The target was the glutathione-specific gamma-glutamylcyclotransferase of Pucciniales.

Target sequence: MAIDRIFGYGSLIWKPPPFVTGRTPCYVKGYTRRFAQFSHDHRGTPENPGVVVTLVPNSEWLNLPGADEYPSRLVWGVMYTIDPNHAEEVHAYLDEREKDGYELMEVDVFVIKDGQEECYGKSSIYVGHTTNPSFCRPTKLEELASRIHKSIGPSGPNKEYLYHLKREVEALCPEANDPYLSDLEGLVKQLDQTSCSSALRD

Starting nanobody, numbered sequentially along the chain: QLQLVESGGGLVQAGGSMRLSCAASGSIKFYEVGWHRQAPGKQRELVAAILLTGTEYDDSVKGRFTISRDNTKNTVYLQMNSLKVEDTAVYYCARDHLKFDGWLYWGQGTQVTVSS

Structure prediction before any mutation:
Amino acid sequence: MAIDRIFGYGSLIWKPPPFVTGRTPCYVKGYTRRFAQFSHDHRGTPENPGVVVTLVPNSEWLNLPGADEYPSRLVWGVMYTIDPNHAEEVHAYLDEREKDGYELMEVDVFVIKDGQEECYGKSSIYVGHTTNPSFCRPTKLEELASRIHKSIGPSGPNKEYLYHLKREVEALCPEANDPYLSDLEGLVKQLDQTSCSSALRD
Amino acid sequence: QLQLVESGGGLVQAGGSMRLSCAASGSIKFYEVGWHRQAPGKQRELVAAILLTGTEYDDSVKGRFTISRDNTKNTVYLQMNSLKVEDTAVYYCARDHLKFDGWLYWGQGTQVTVSS
């Protein structure tokens, strides 16, 4: 199947696929972006896994024990338009990139035009399911922050992924602010200050 | 986890040629691949890379070195011609991760020694 539009909500925001002909900041509905995918081999190790983002359908998220109740119902990201002459190659690229249990789906995407919401058509999207073996069940936000703060993998510290994602999401537009990302970043940065103070005490 | 194994290093006279190979235990198709080197007492530096945006070379090796790949064999090559003593180093093969920036996977390295 060819992919002519792909919506990115994580690293795709700043690391596009090949053969892009257009980039559109937009949002999807009915999903929650959460640090709910374990990373055993790039933002952590098997002994100390990190966590990266996935989308979880709202119906699944709200039914998980310990799930947070942040009010946001929108997930801001970027839709890429793909050169139709390379659409099958881009599909193969994205399948390889998202092979860790993500499922390819189709969703409506929305833009704000002249201050009003407009449906911008359909886009492909990769979504993780709560049944994915790498799914990281909800925990207290402080516990999640501690894991992100401690985990380091071949791609670097897990916290640098969080900081990059928050920065890129906020750069999309004023409406894209994500209180969940902001609170999580604050907690991780607070742990940095505590760790530095402990080292200086000795 | 992806493994990368370099081979083809050794001793060569200045002005000579050498070809390095890097066998990957998994796919390199769609990935960025590169060769880096580390001379004694120096930091590791990028020598050549096949990126999504094109092939890039360090200025010190342009016209002398050629990076290539065979996706069906999951192998990356570095053809080194007109070798100089300053090319002496441990050469490392690297591959990126499609979702994250940076060179994620590294080989153990192969020694290249260029004698005068």

All structures and changes in binding were predicted by computer, not measured in the laboratory.

The first variant carried His97Tyr in CDR3, where the histidine lay against target His42 and made a backbone hydrogen bond to target Lys15. The substitution decreased the nanobody's predicted affinity, and the starting design remained the parent. The variant could not be placed reliably on the target; the longer tyrosine may have fitted poorly beside His42.

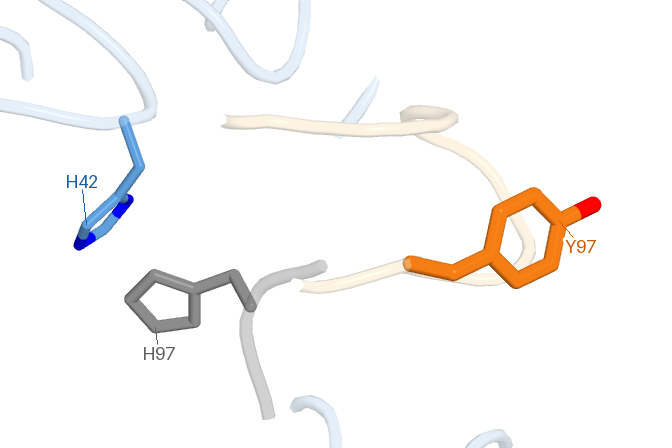
His97Tyr is overlaid on the parent's pose, with the old side chain in gray, the new one in orange and target His42 in blue. Dashes in these pictures mark polar contacts in a single prediction; only those that persist from model to model count as bonds in the text.

Leu98Asp replaced a CDR3 leucine that rested on target Tyr93, Glu96 and Arg97 and made backbone hydrogen bonds to target Lys15 and Arg97. In the prediction, it appeared to compromise binding. No dependable pose emerged, but aspartate would plausibly sacrifice nonpolar packing while bringing a negative charge near target Glu96.

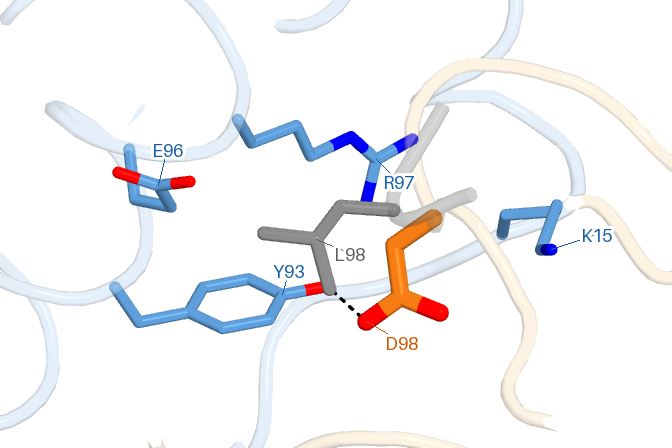
Leu98Asp is shown with target Lys15, Tyr93, Glu96 and Arg97.

In CDR1, Tyr31Asp replaced a tyrosine that both touched and hydrogen-bonded to target Glu96. The predicted effect was a looser hold on the target. The new contacts were uncertain, although a short, acidic side chain seemed a poor partner for a glutamate.

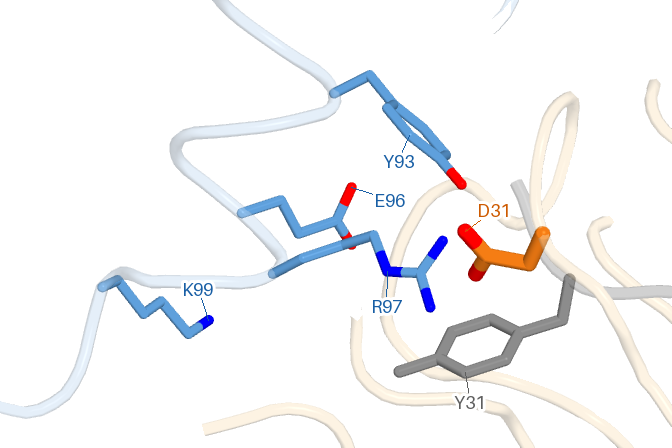
Tyr31Asp is shown with target Tyr93, Glu96, Arg97 and Lys99.

Phe30Ile altered the neighboring CDR1 residue, whose ring lay on Ala92 and Tyr93 in a target helix. Of parent and variant, the better predicted binder was the parent. The variant's position was unresolved. Since isoleucine is also hydrophobic, the size or flatness of the ring probably mattered.

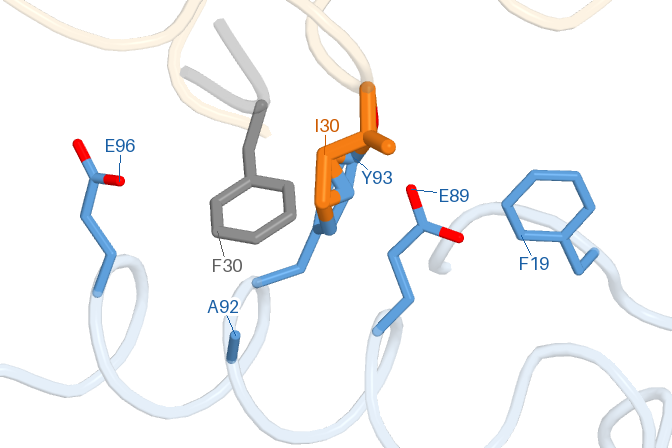
Phe30Ile is shown with target Phe19, Glu89, Ala92, Tyr93 and Glu96.

Phe100Ile made the same exchange in CDR3, where the phenylalanine contacted target His42, Arg43, Val52 and Tyr161 and formed a backbone hydrogen bond to target Lys15. The substitution increased predicted affinity, and this variant became the parent. Ile100 kept the backbone bond and the His42 contact, trading the others for target Ser155, while binder Asp101 gained a salt bridge to target Lys15. The smaller side chain may have let the loop settle more favorably.

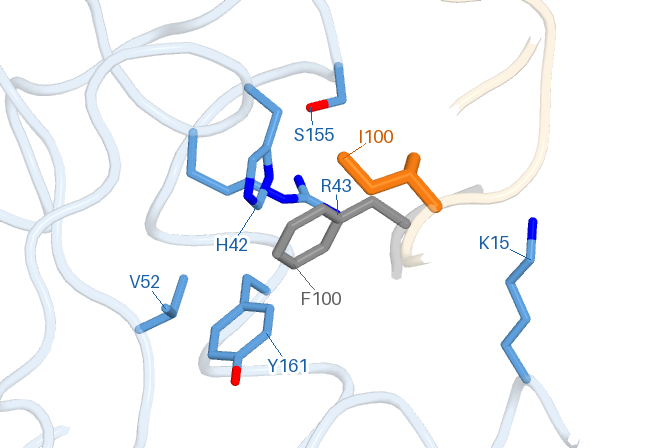
Phe100Ile is shown with target Lys15, His42, Arg43, Val52, Ser155 and Tyr161.

On this parent, Phe30Ala removed the CDR1 ring that covered target Ala92 and Tyr93. It appeared to compromise modelled binding severely. No trustworthy arrangement was found, but a methyl group presumably could not cover the helix as the ring had.

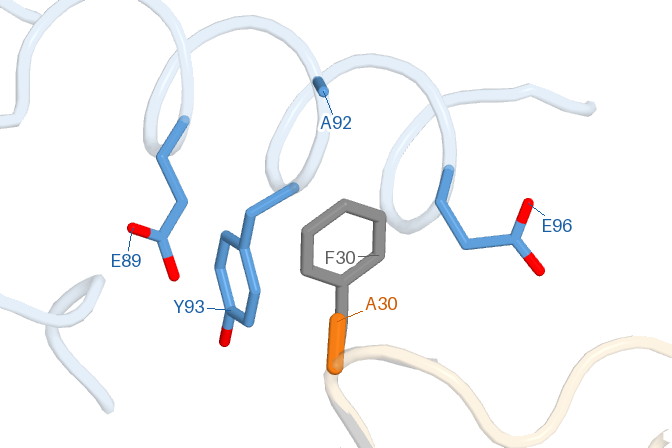
Phe30Ala is overlaid on the parent's pose beside target Glu89, Ala92, Tyr93 and Glu96.

Ile100Glu placed a charge where isoleucine touched target His42 and Ser155 and made the backbone bond to target Lys15. The predicted effect was a tighter hold, and Glu100 was carried forward. It preserved those contacts and added a salt bridge to target Arg43, the likely source of the gain. Nearby, binder His97 acquired a hydrogen bond to target Asp41, and binder Leu98 exchanged a backbone bond to target Arg97 for one to Lys15.

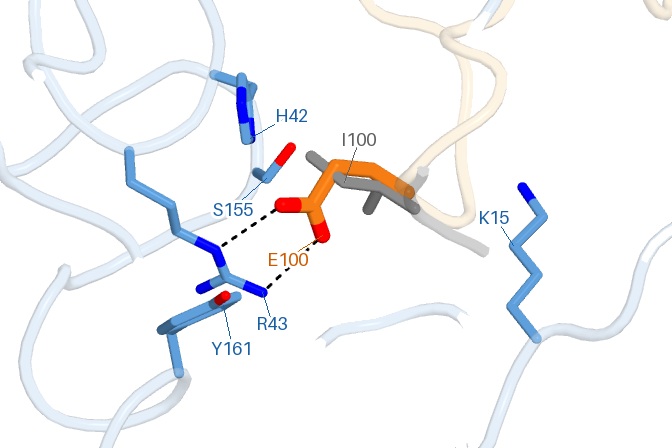
Ile100Glu is shown with target Lys15, His42, Arg43, Ser155 and Tyr161.

His97Tyr was then made in the Glu100 parent, where the histidine bonded to target Asp41 as well as engaging target Lys15 and His42. Of the two designs, the parent was by far the better predicted binder. The variant had no well-defined pose. Losing the Asp41 bond may have compounded a poor fit of the larger ring.

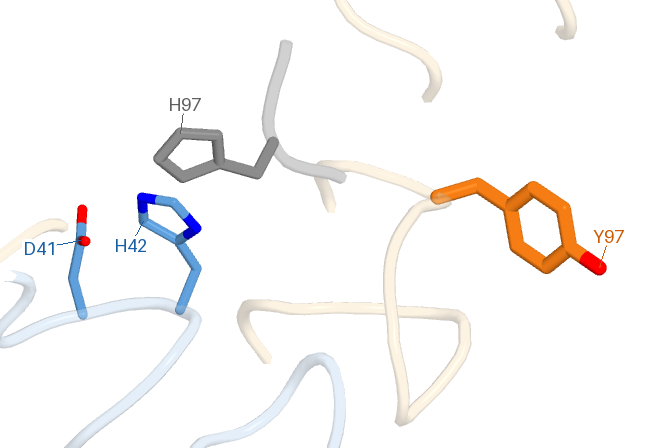
His97Tyr is overlaid on the parent's pose beside target Asp41 and His42.

Thr53Ser removed a methyl group from a CDR2 residue that had no consistent contact with the target. The substitution left predicted affinity essentially unaltered, and threonine was retained. Serine found no regular partner either, which probably explained the indifference.

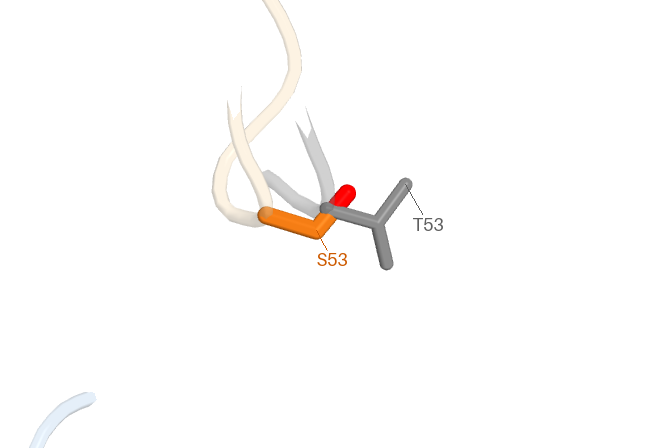
Thr53Ser is shown with no target residue near enough to be drawn.

Tyr31Asp was also repeated in the Glu100 parent, whose tyrosine still leaned on target Glu96 and hydrogen-bonded to it. It appeared to compromise computed binding greatly. The complex could not be modelled with confidence, leaving lost packing and repulsion between acids as plausible causes.

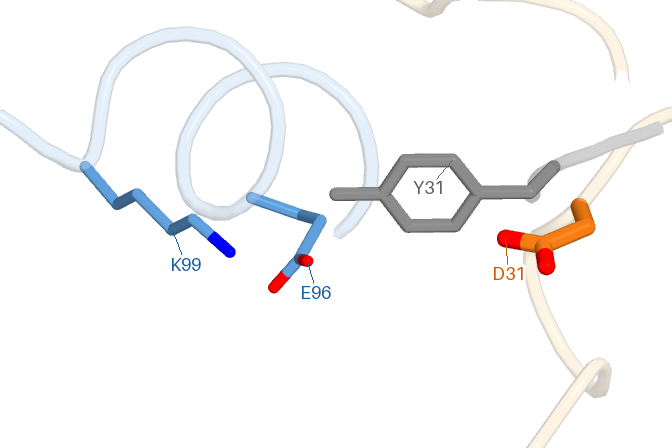
Tyr31Asp is shown with target Glu96 and Lys99.

Lys99Arg replaced a CDR3 lysine that lay along target Arg97 and formed a salt bridge with target Glu98. The predicted effect was a looser hold. Arginine nevertheless kept both interactions and added a hydrogen bond to the backbone of target Arg97, so the contacts did not explain the result.

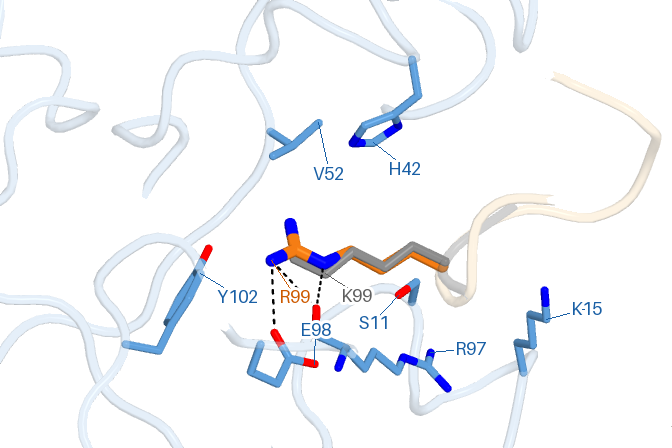
Lys99Arg is shown with target residues including Ser11, His42, Arg97 and Glu98.

Tyr31Thr put a small, neutral hydroxyl side chain in place of the tyrosine bonded to target Glu96. Between parent and variant, the predictions strongly preferred the parent. Threonine's contacts could not be established. Because it carried no charge, repulsion alone could not account for the losses at this position; tyrosine's reach or aromatic surface probably mattered in these parents.

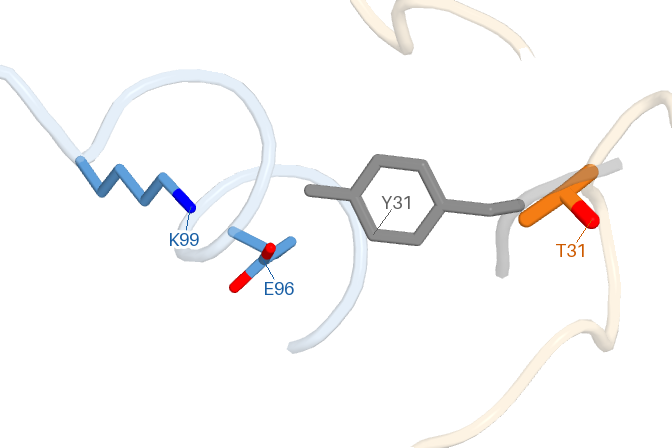
Tyr31Thr is shown with target Glu96 and Lys99.

Leu98Tyr enlarged the CDR3 residue that sat against target Tyr93, Glu96 and Arg97, with a backbone bond to target Lys15. The substitution sharply decreased predicted affinity. The binding geometry was left uncertain, but a rigid ring may have been too bulky for the space against the helix.

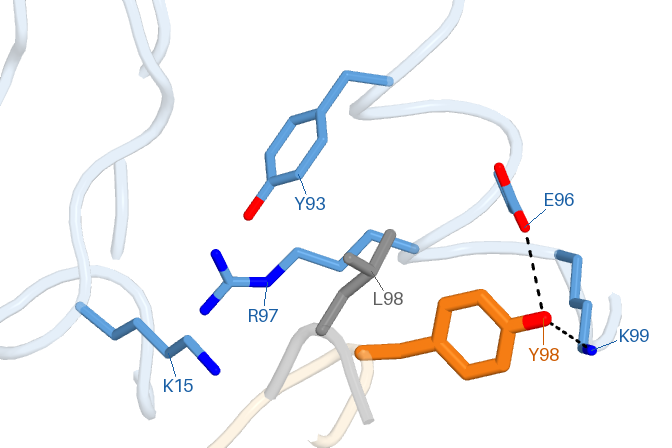
Leu98Tyr is shown with target Lys15, Tyr93, Glu96, Arg97 and Lys99.

Leu98Val shortened the same helix-facing leucine while keeping it aliphatic. In the model, it appeared to compromise binding badly, and no reliable complex resulted. Valine branches closer to the backbone and may have fallen short of the helix. Together, aspartate, tyrosine and valine suggested that this site selected for leucine's shape as well as its nonpolar character.

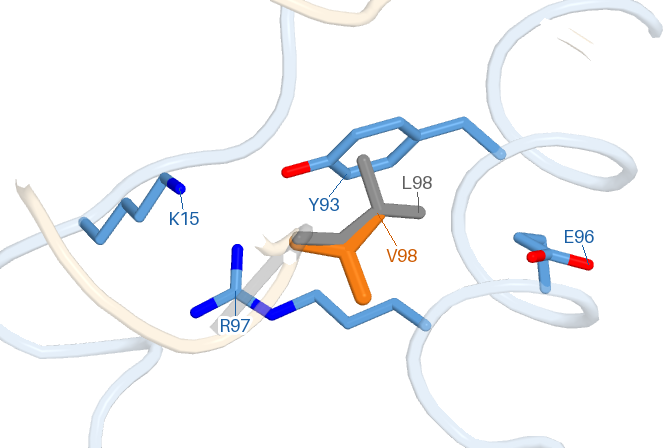
Leu98Val is shown with target Lys15, Tyr93, Glu96 and Arg97.

Gly54Ala added a methyl group to a CDR2 glycine that had no persistent target contact. The predicted effect was a tighter hold, and the variant became the parent. Ala54 touched target Phe19, binder Leu51 now met target Pro18 and Tyr93, and binder Leu52 reached target Glu89. Meanwhile, binder Tyr31 lost its contacts with target Glu96, and binder His97 lost its bond to target Asp41. The broader, largely nonpolar CDR2 contact apparently outweighed these losses.

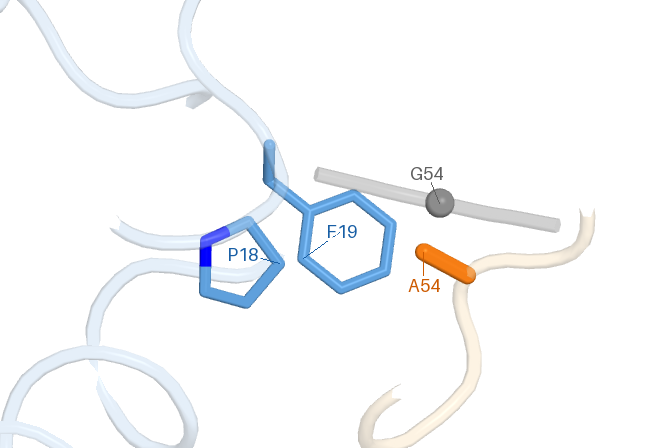
Gly54Ala is shown with target Pro18 and Phe19, with the earlier binder overlaid on the variant's pose.

Lys99Arg was made again in the Ala54 parent, where the lysine contacted target His42 and Arg97 and formed a backbone hydrogen bond to target Ser11. Neither design was clearly the better predicted binder, so lysine stayed. Arginine kept these contacts, adding a salt bridge to target Asp41 and a hydrogen bond to the backbone of target Arg97. Binder Thr53 also met target Glu89 and binder His97 bonded to target Ser155, while binder Glu100 lost contact with target His42. As before, arginine's extra interactions were a poor guide to the outcome.

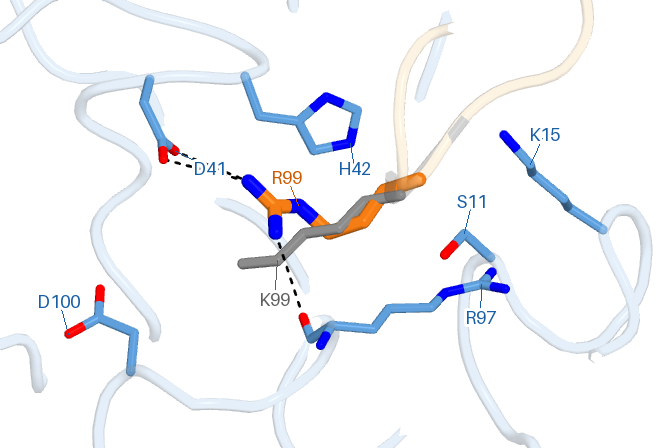
Lys99Arg is shown with target Ser11, Lys15, Asp41, His42, Arg97 and Asp100.

The best design overall was Gly54Ala+Phe100Glu, with the glutamate reached by way of isoleucine. It was predicted to bind far better than the starting nanobody, and its interface was modelled with moderate confidence.

Final sequence: QLQLVESGGGLVQAGGSMRLSCAASGSIKFYEVGWHRQAPGKQRELVAAILLTATEYDDSVKGRFTISRDNTKNTVYLQMNSLKVEDTAVYYCARDHLKEDGWLYWGQGTQVTVSS

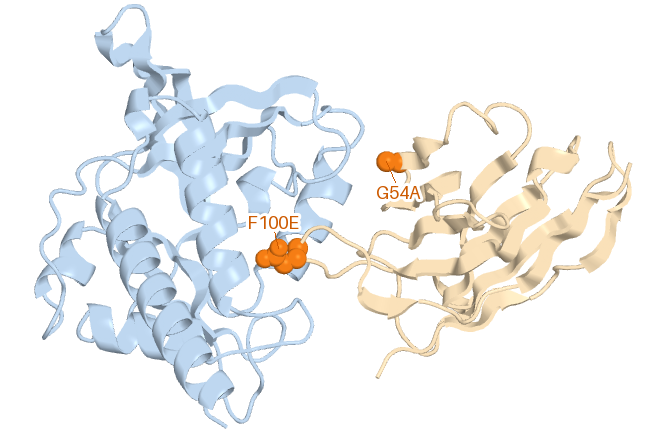
The whole final complex is shown with the target in pale blue, the binder in pale orange and the Gly54Ala+Phe100Glu side chains as orange spheres.

The predictions favored a binder whose CDR3 gathered around target Lys15, with a salt bridge from Asp96 and backbone hydrogen bonds from residues 97, 98 and 100. Within this loop they preferred histidine at 97 against target His42, and leucine at 98 against target Tyr93, Glu96 and Arg97. At binder position 100 they preferred an acid to either hydrophobic residue tried: in the final model, Glu100 paired with target Arg43 and hydrogen-bonded to target Trp14. Lysine sufficed at binder position 99, and binder Leu104 rested on target Pro154.

Outside CDR3, the predictions favored an aromatic ring at binder position 30, lying on the target helix at Ala92 and Tyr93. They also favored a largely nonpolar CDR2 face, with Leu51 and Leu52 over target Pro18 and Tyr93 and a small alanine at 54 against target Phe19. Binder Thr53 hydrogen-bonded to target Glu89 in the final model, whereas binder Tyr31 had lost its steady contact. Neither was varied after Gly54Ala, so the tolerance for serine at 53 and the preference for tyrosine at 31 were shown only for earlier parents.

The substitutions to avoid, according to these predictions, were smaller nonaromatic residues at binder positions 30 and 31, tyrosine at 97, and acidic, bulkier or shorter replacements for Leu98. Arginine at 99 was at best neutral, despite its additional contacts.